# Nanobody substitutions against an archaeal acylphosphatase

The target is acylphosphatase from Candidatus Woesearchaeota archaeon: MITAQIIINGLVQGVSFRYYTKKTALSLGLTGFVKNLKDGSVEIVVRGNKDNINKLINWCKKGSEQAKVENVKIKEINLIEKFNLFEIRY

The starting nanobody, numbered sequentially along its chain, is: QVQLAESGGGLVQPGGSLRLSCSASGGDFSLFIMGWYRQAPGKQRELVASILPGPSRITNYADSVKGRFTISRDNVEKRVYLEMNNLKPEDTAVYYCNAQDPDGDYWGQGTQVTVSS

Here is the predicted structure of the unmutated complex.
Amino acid sequence: MITAQIIINGLVQGVSFRYYTKKTALSLGLTGFVKNLKDGSVEIVVRGNKDNINKLINWCKKGSEQAKVENVKIKEINLIEKFNLFEIRY
Amino acid sequence: QVQLAESGGGLVQPGGSLRLSCSASGGDFSLFIMGWYRQAPGKQRELVASILPGPSRITNYADSVKGRFTISRDNVEKRVYLEMNNLKPEDTAVYYCNAQDPDGDYWGQGTQVTVSS
């Protein structure tokens, strides 16, 4: 079990990115959240099996159909917050 | 325009049960991630349970309700349910139906659940 922060840059807001992230994360048994950041990027904080987090990361490199992903930054983090759900945060 | 209407709230004794229902109209129900949120006085709104569209029926529960609450959906009638068993005073809140599709999210007006002696 690991926790990762994923920052996605590009044309990634207003293109259903968060919806498909939530759908994908739940299908992979992952917990955490996805949110739009004020600078136009999308942040994901995700906890779960490392192989399944890597599958989510691979999905993020392409993103939703209308997304134009330019950069994906990944950082393994250690958070005190525990997640039992995956949700869209605002 | 998506509209959601909740029903089934009320006053119940500790240990009791309630079943919340939410009907959806408009939009494409087959795309909706359906969920129940709740908000107690003075607290932030929190996700209680959600259920993915499609045949997989993948569900997602807050730890505080796991084993006591069950979310389900009826794609023919375009409804989502929350069966709440073994209710506790801390479950007292306004419960909101939520639908999320690729374009955004939609909310019902809420139904009050009160768990008290």

All structures and binding effects described here are computed, not measured at the bench.

## Leu31 to Lys

Changing Leu31 to Lys in the binder's CDR1 is predicted to improve binding, and this variant becomes the working design. Both residues make a backbone hydrogen bond to target Tyr19, so the local contacts do not explain the gain. Elsewhere, binder Glu46 picks up a hydrogen bond to target Asn84.

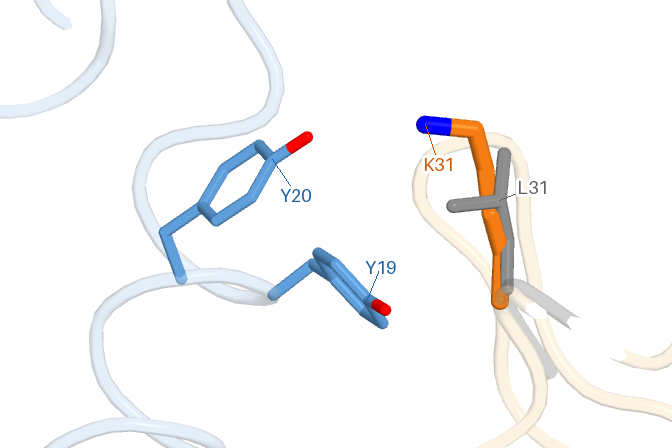
Leu31 to Lys, with the old side chain in gray, the new one in orange, and target Tyr19 and Tyr20 in blue. The close-ups each come from a single predicted structure, whose polar contacts are dashed; the discussion ignores those that don't recur across predictions.

## Gln100 to Asp

With Gln100 to Asp in CDR3, the variant ranks about level with the working design, so Gln stays. A hydrogen bond to target Lys22 becomes a salt bridge, but binder Tyr37 loses its hydrogen bond and packing with target Glu87. The two changes may cancel.

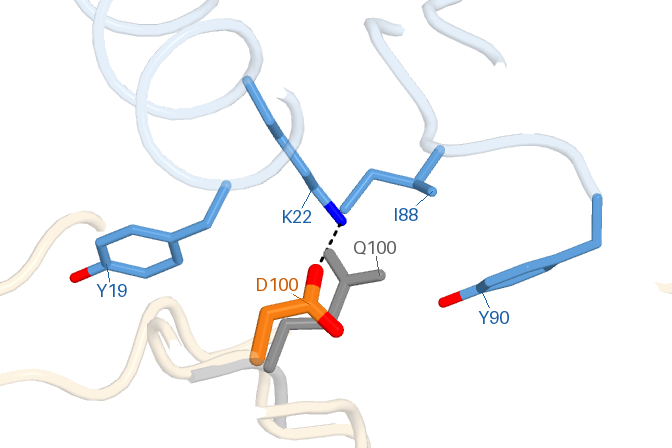
Gln100 to Asp, with target Tyr19, Lys22, Ile88 and Tyr90.

## Pro102 to Ile

Pro102 to Ile, also in CDR3, is predicted to diminish binding and is dropped. Isoleucine lies against target Ser16 and Tyr19 but lacks proline's backbone hydrogen bond to Ser16. Binder Gln100 also leaves target Lys22 for Ile88, suggesting that the rigid proline holds the loop in register.

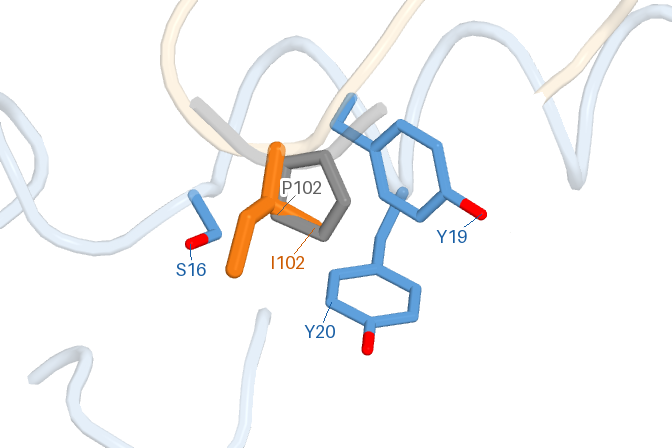
Pro102 to Ile, with target Ser16, Tyr19 and Tyr20.

## Leu52 to Ser

In CDR2, Leu52 to Ser scores below the working design. Leucine rests on target Lys23, Leu26 and Ser27 along a helix, whereas serine, probably too short, keeps no stable contact. The neighboring binder Pro53 loses its packing against Lys23 too.

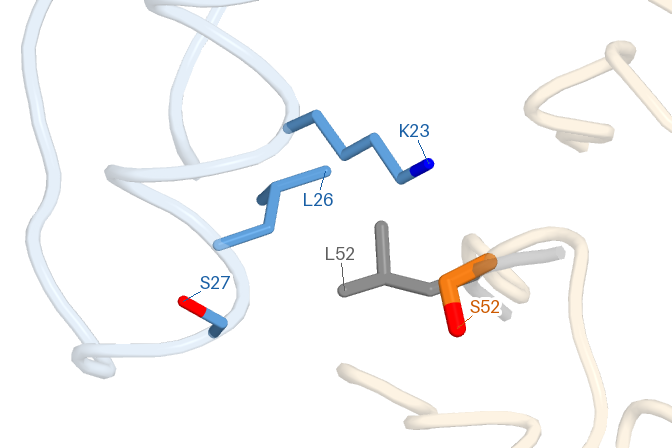
Leu52 to Ser, with target Lys23, Leu26 and Ser27.

## Leu52 to Phe

Leu52 to Phe ranks far lower than the working design. The nanobody can no longer be placed reliably on the target, so there are no new contacts to read. A rigid ring may not fit where leucine meets the helix.

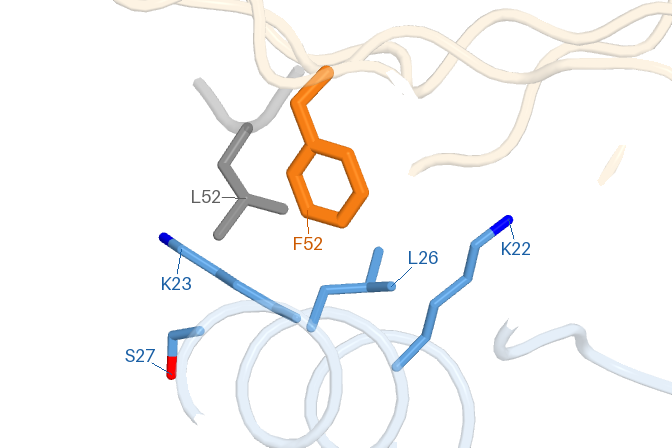
Leu52 to Phe, with target Lys22, Lys23, Leu26 and Ser27.

## Pro53 to Trp

The CDR2 substitution Pro53 to Trp is predicted to impair binding severely. Proline sits against target Lys23, while the variant has no convincing bound arrangement. Either the added bulk or the loss of proline's backbone constraint could be responsible.

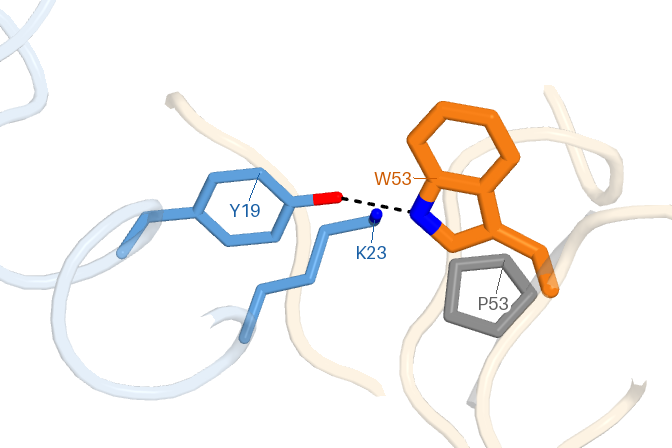
Pro53 to Trp, with target Tyr19 and Lys23.

## Pro53 to Ile

Pro53 to Ile scores far below the working design, again leaving the binding geometry uncertain. Isoleucine is much smaller than tryptophan, so I suspect that proline's shaping of the loop beside target Lys23 matters as well as its size.

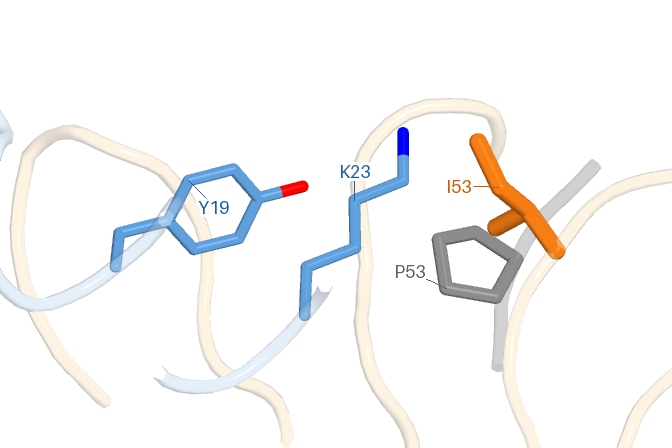
Pro53 to Ile, with target Tyr19 and Lys23.

## Ile58 to Asn

Changing Ile58 to Asn in CDR2 is predicted to be harmless, but offers no advantage and is not kept. Isoleucine leans on target Ser27, which asparagine only grazes. Binder Pro102 gains contact with target Tyr20, while binder Glu46 loses its bond to target Asn84. Hydrophobic packing at position 58 appears dispensable.

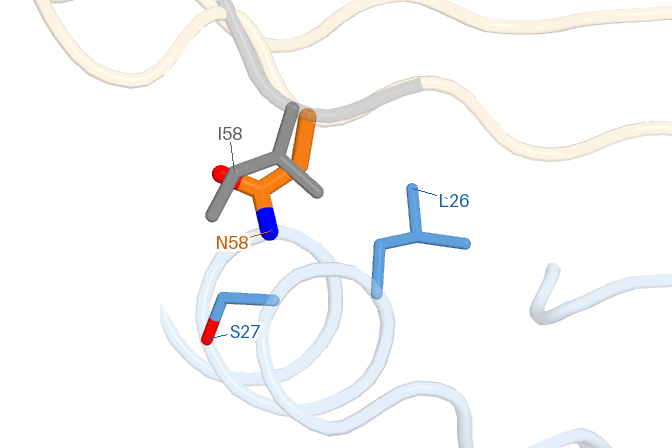
Ile58 to Asn, with target Leu26 and Ser27.

## Asp105 to Phe

Asp105 to Phe in CDR3 is predicted to be very harmful. Aspartate hydrogen-bonds to target Tyr90, and with phenylalanine no dependable complex emerges. A carboxylate is a good partner for a tyrosine hydroxyl, and a nonpolar ring presumably cannot fill that role.

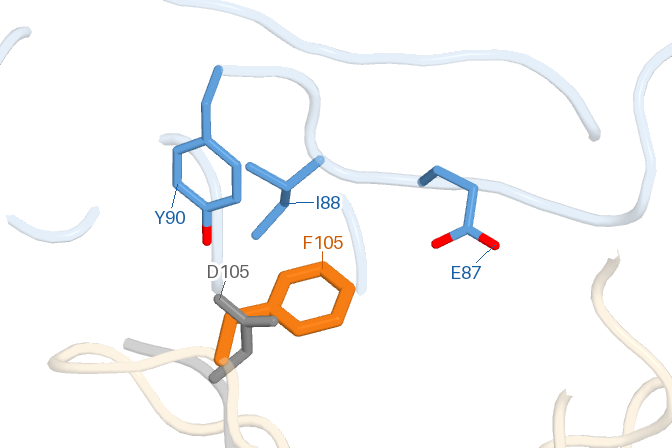
Asp105 to Phe, laid onto the earlier design's pose, with target Glu87, Ile88 and Tyr90.

## Ser56 to Asp

Ser56 to Asp in CDR2 ranks higher and joins Lys31 in the working design. Neither residue holds a lasting contact with the target, so the effect looks indirect. Binder Leu47 gains a backbone hydrogen bond to target Asn84, and binder Pro102 settles against target Tyr20. Long-range attraction to the target's lysines might contribute, but the contacts cannot establish that.

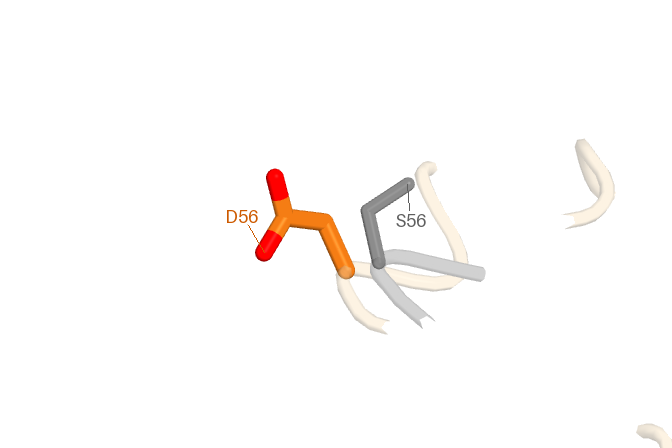
Ser56 to Asp, with no target residue near enough to draw.

## Ile33 to Trp

In CDR1, Ile33 to Trp is predicted to diminish binding sharply. Isoleucine nestles among target Tyr19, Lys22 and Lys23, whose ring and hydrocarbon stems can offer a nonpolar surface. The variant yields no trustworthy placement, plausibly because the indole is too big for that space.

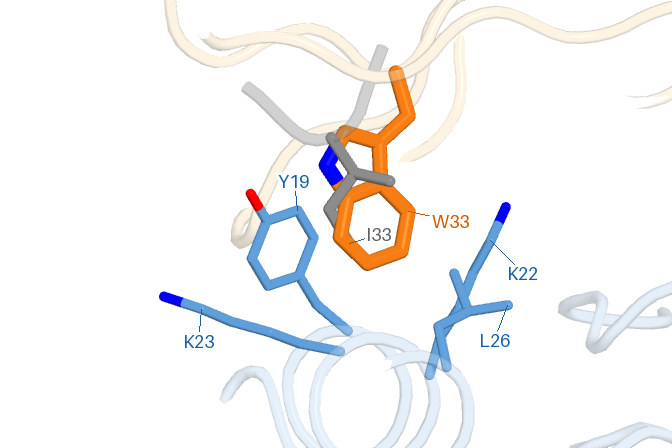
Ile33 to Trp, with target Tyr19, Lys22, Lys23 and Leu26.

## Ser50 to Thr

Ser50 to Thr in CDR2 is predicted to boost binding and is carried forward. Serine only brushes target Leu26, whereas threonine packs against it. The extra methyl group probably fills a small gap beside this hydrophobic side chain while preserving the hydroxyl.

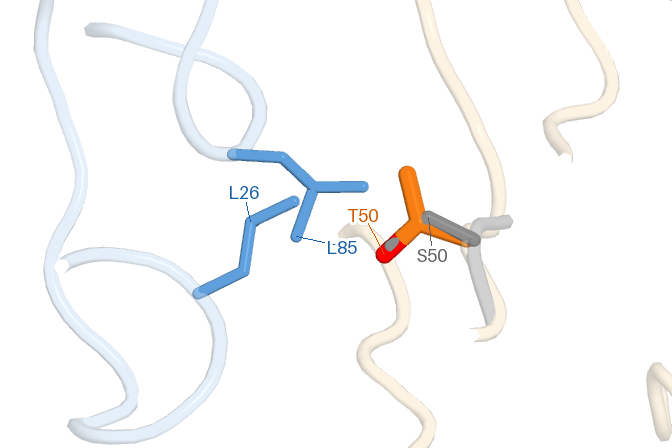
Ser50 to Thr, with target Leu26 and Leu85.

## Leu52 to Ile

The Leu52 to Ile variant scores about the same as the working design, which retains leucine. Isoleucine keeps target Leu26 and Ser27 but gives up Lys23, against which binder Pro53 now packs. A similarly sized aliphatic residue seems to let the loop cover the same patch.

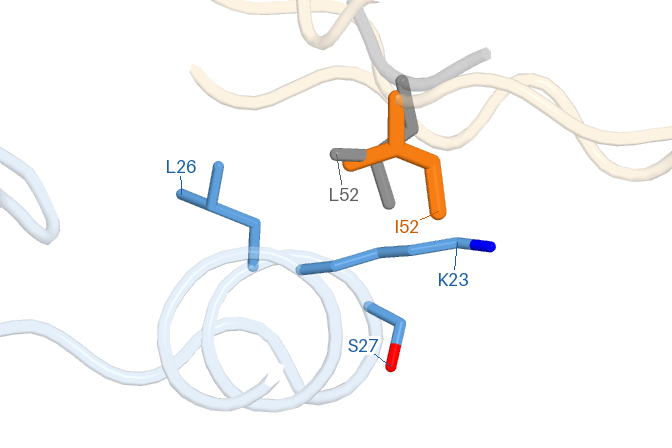
Leu52 to Ile, with target Lys23, Leu26 and Ser27.

## Pro53 to Leu

With Pro53 to Leu, the nanobody ranks far lower. In the current working design, proline only skims target Tyr19 and Lys23, and leucine makes no persistent contact. So little lost contact hardly explains so large a drop, which again points to loop shape.

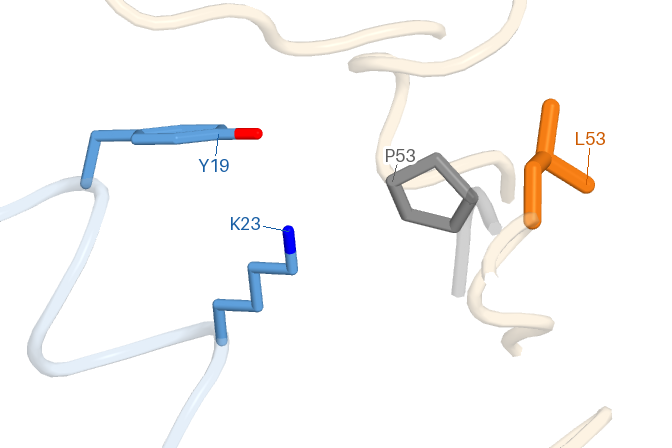
Pro53 to Leu, with target Tyr19 and Lys23.

## Gln100 to Asp alongside Thr50 and Asp56

Gln100 to Asp, now made with Thr50 and Asp56 present, scores above the working design and is adopted. The hydrogen bond to target Lys22 again becomes a salt bridge, pairing opposite charges. This time no contact is lost elsewhere, and binder Ala62 comes to rest on target Asn84. The value of this substitution seems to depend on the surrounding sequence.

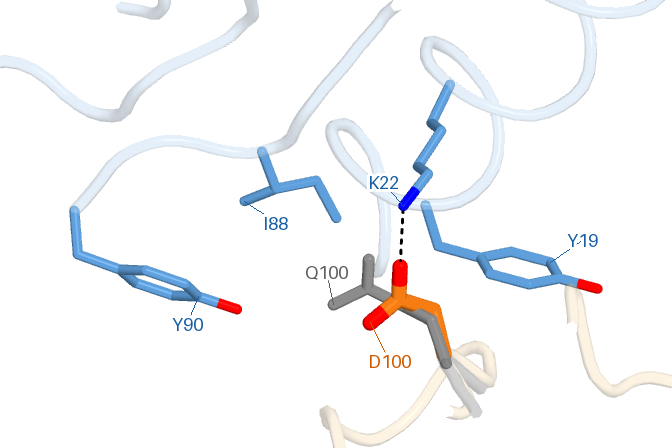
Gln100 to Asp, with target Tyr19, Lys22, Ile88 and Tyr90.

## Ile33 to Val

Ile33 to Val is predicted to impair binding greatly. Valine is just one carbon smaller, yet the nanobody's position on the target becomes uncertain. Taken with the tryptophan result, this suggests that target Tyr19, Lys22 and Lys23 call for a close match in size.

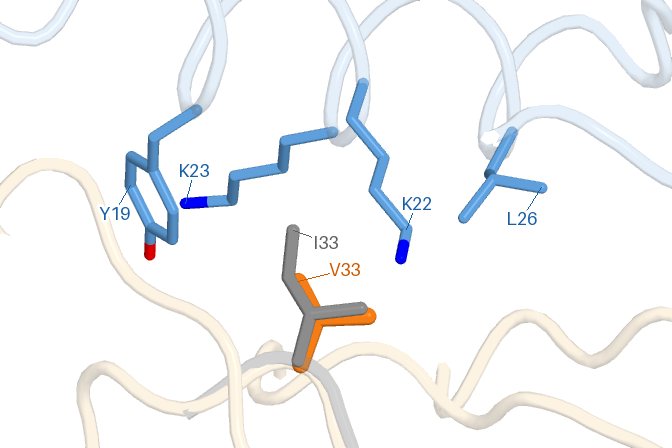
Ile33 to Val, laid onto the earlier design's pose, with target Tyr19, Lys22, Lys23 and Leu26.

## Leu52 to Tyr

Leu52 to Tyr scores far below the working design. No reliable interface replaces leucine's contacts with target Lys23, Leu26 and Ser27. As with phenylalanine, the aromatic ring is probably the wrong size and shape for this stretch of helix.

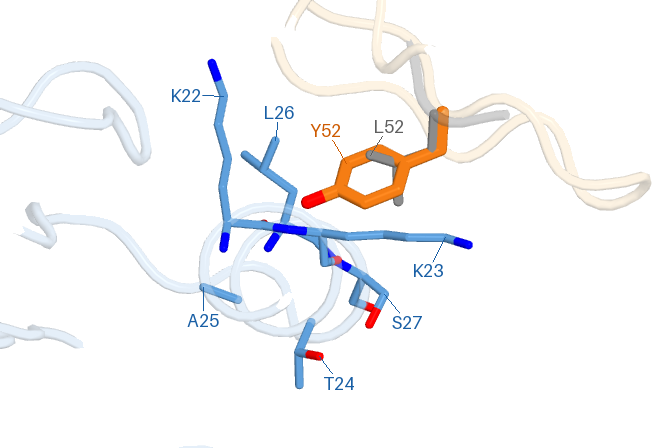
Leu52 to Tyr, with target residues Lys22 through Ser27.

## What the target wants from a binder

The best design combines Leu31 to Lys, Ser50 to Thr, Ser56 to Asp and Gln100 to Asp. It ranks far higher than the starting nanobody, and its interface is predicted with confidence.

Its sequence is: QVQLAESGGGLVQPGGSLRLSCSASGGDFSKFIMGWYRQAPGKQRELVATILPGPDRITNYADSVKGRFTISRDNVEKRVYLEMNNLKPEDTAVYYCNADDPDGDYWGQGTQVTVSS

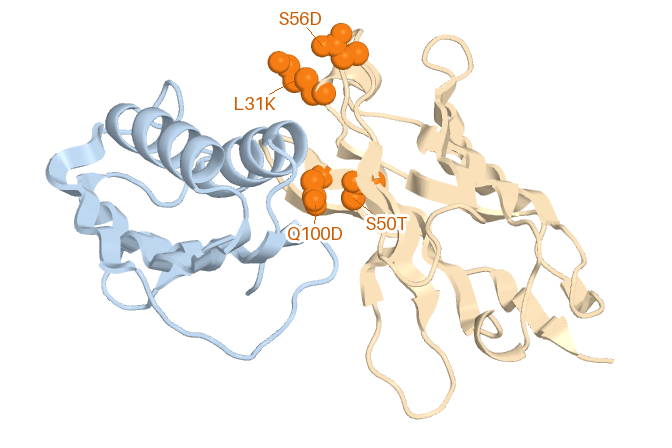
The final complex, with the target in pale blue, the binder in pale orange and the substituted side chains as orange spheres.

The predictions favor closely fitted aliphatic side chains along the target helix from Tyr19 to Ser27: isoleucine at binder position 33, threonine at 50, and leucine or isoleucine at 52. In CDR3 they favor aspartates, with Asp100 facing target Lys22 and Asp105 facing target Tyr90. Proline is preferred at 53 and 102, probably for loop shape. Lys31 and Asp56 are favored for less clear reasons, and position 58 tolerates asparagine.

The binder framework contributes too, with Glu46, Leu47, Asn60 and Ala62 together meeting target Leu26, Asn84, Leu85 and Glu87, though no variant tests those positions.

The predictions argue against aromatic residues at binder positions 33, 52, 53 and 105, against smaller side chains at 33 and 52, and against replacing either proline.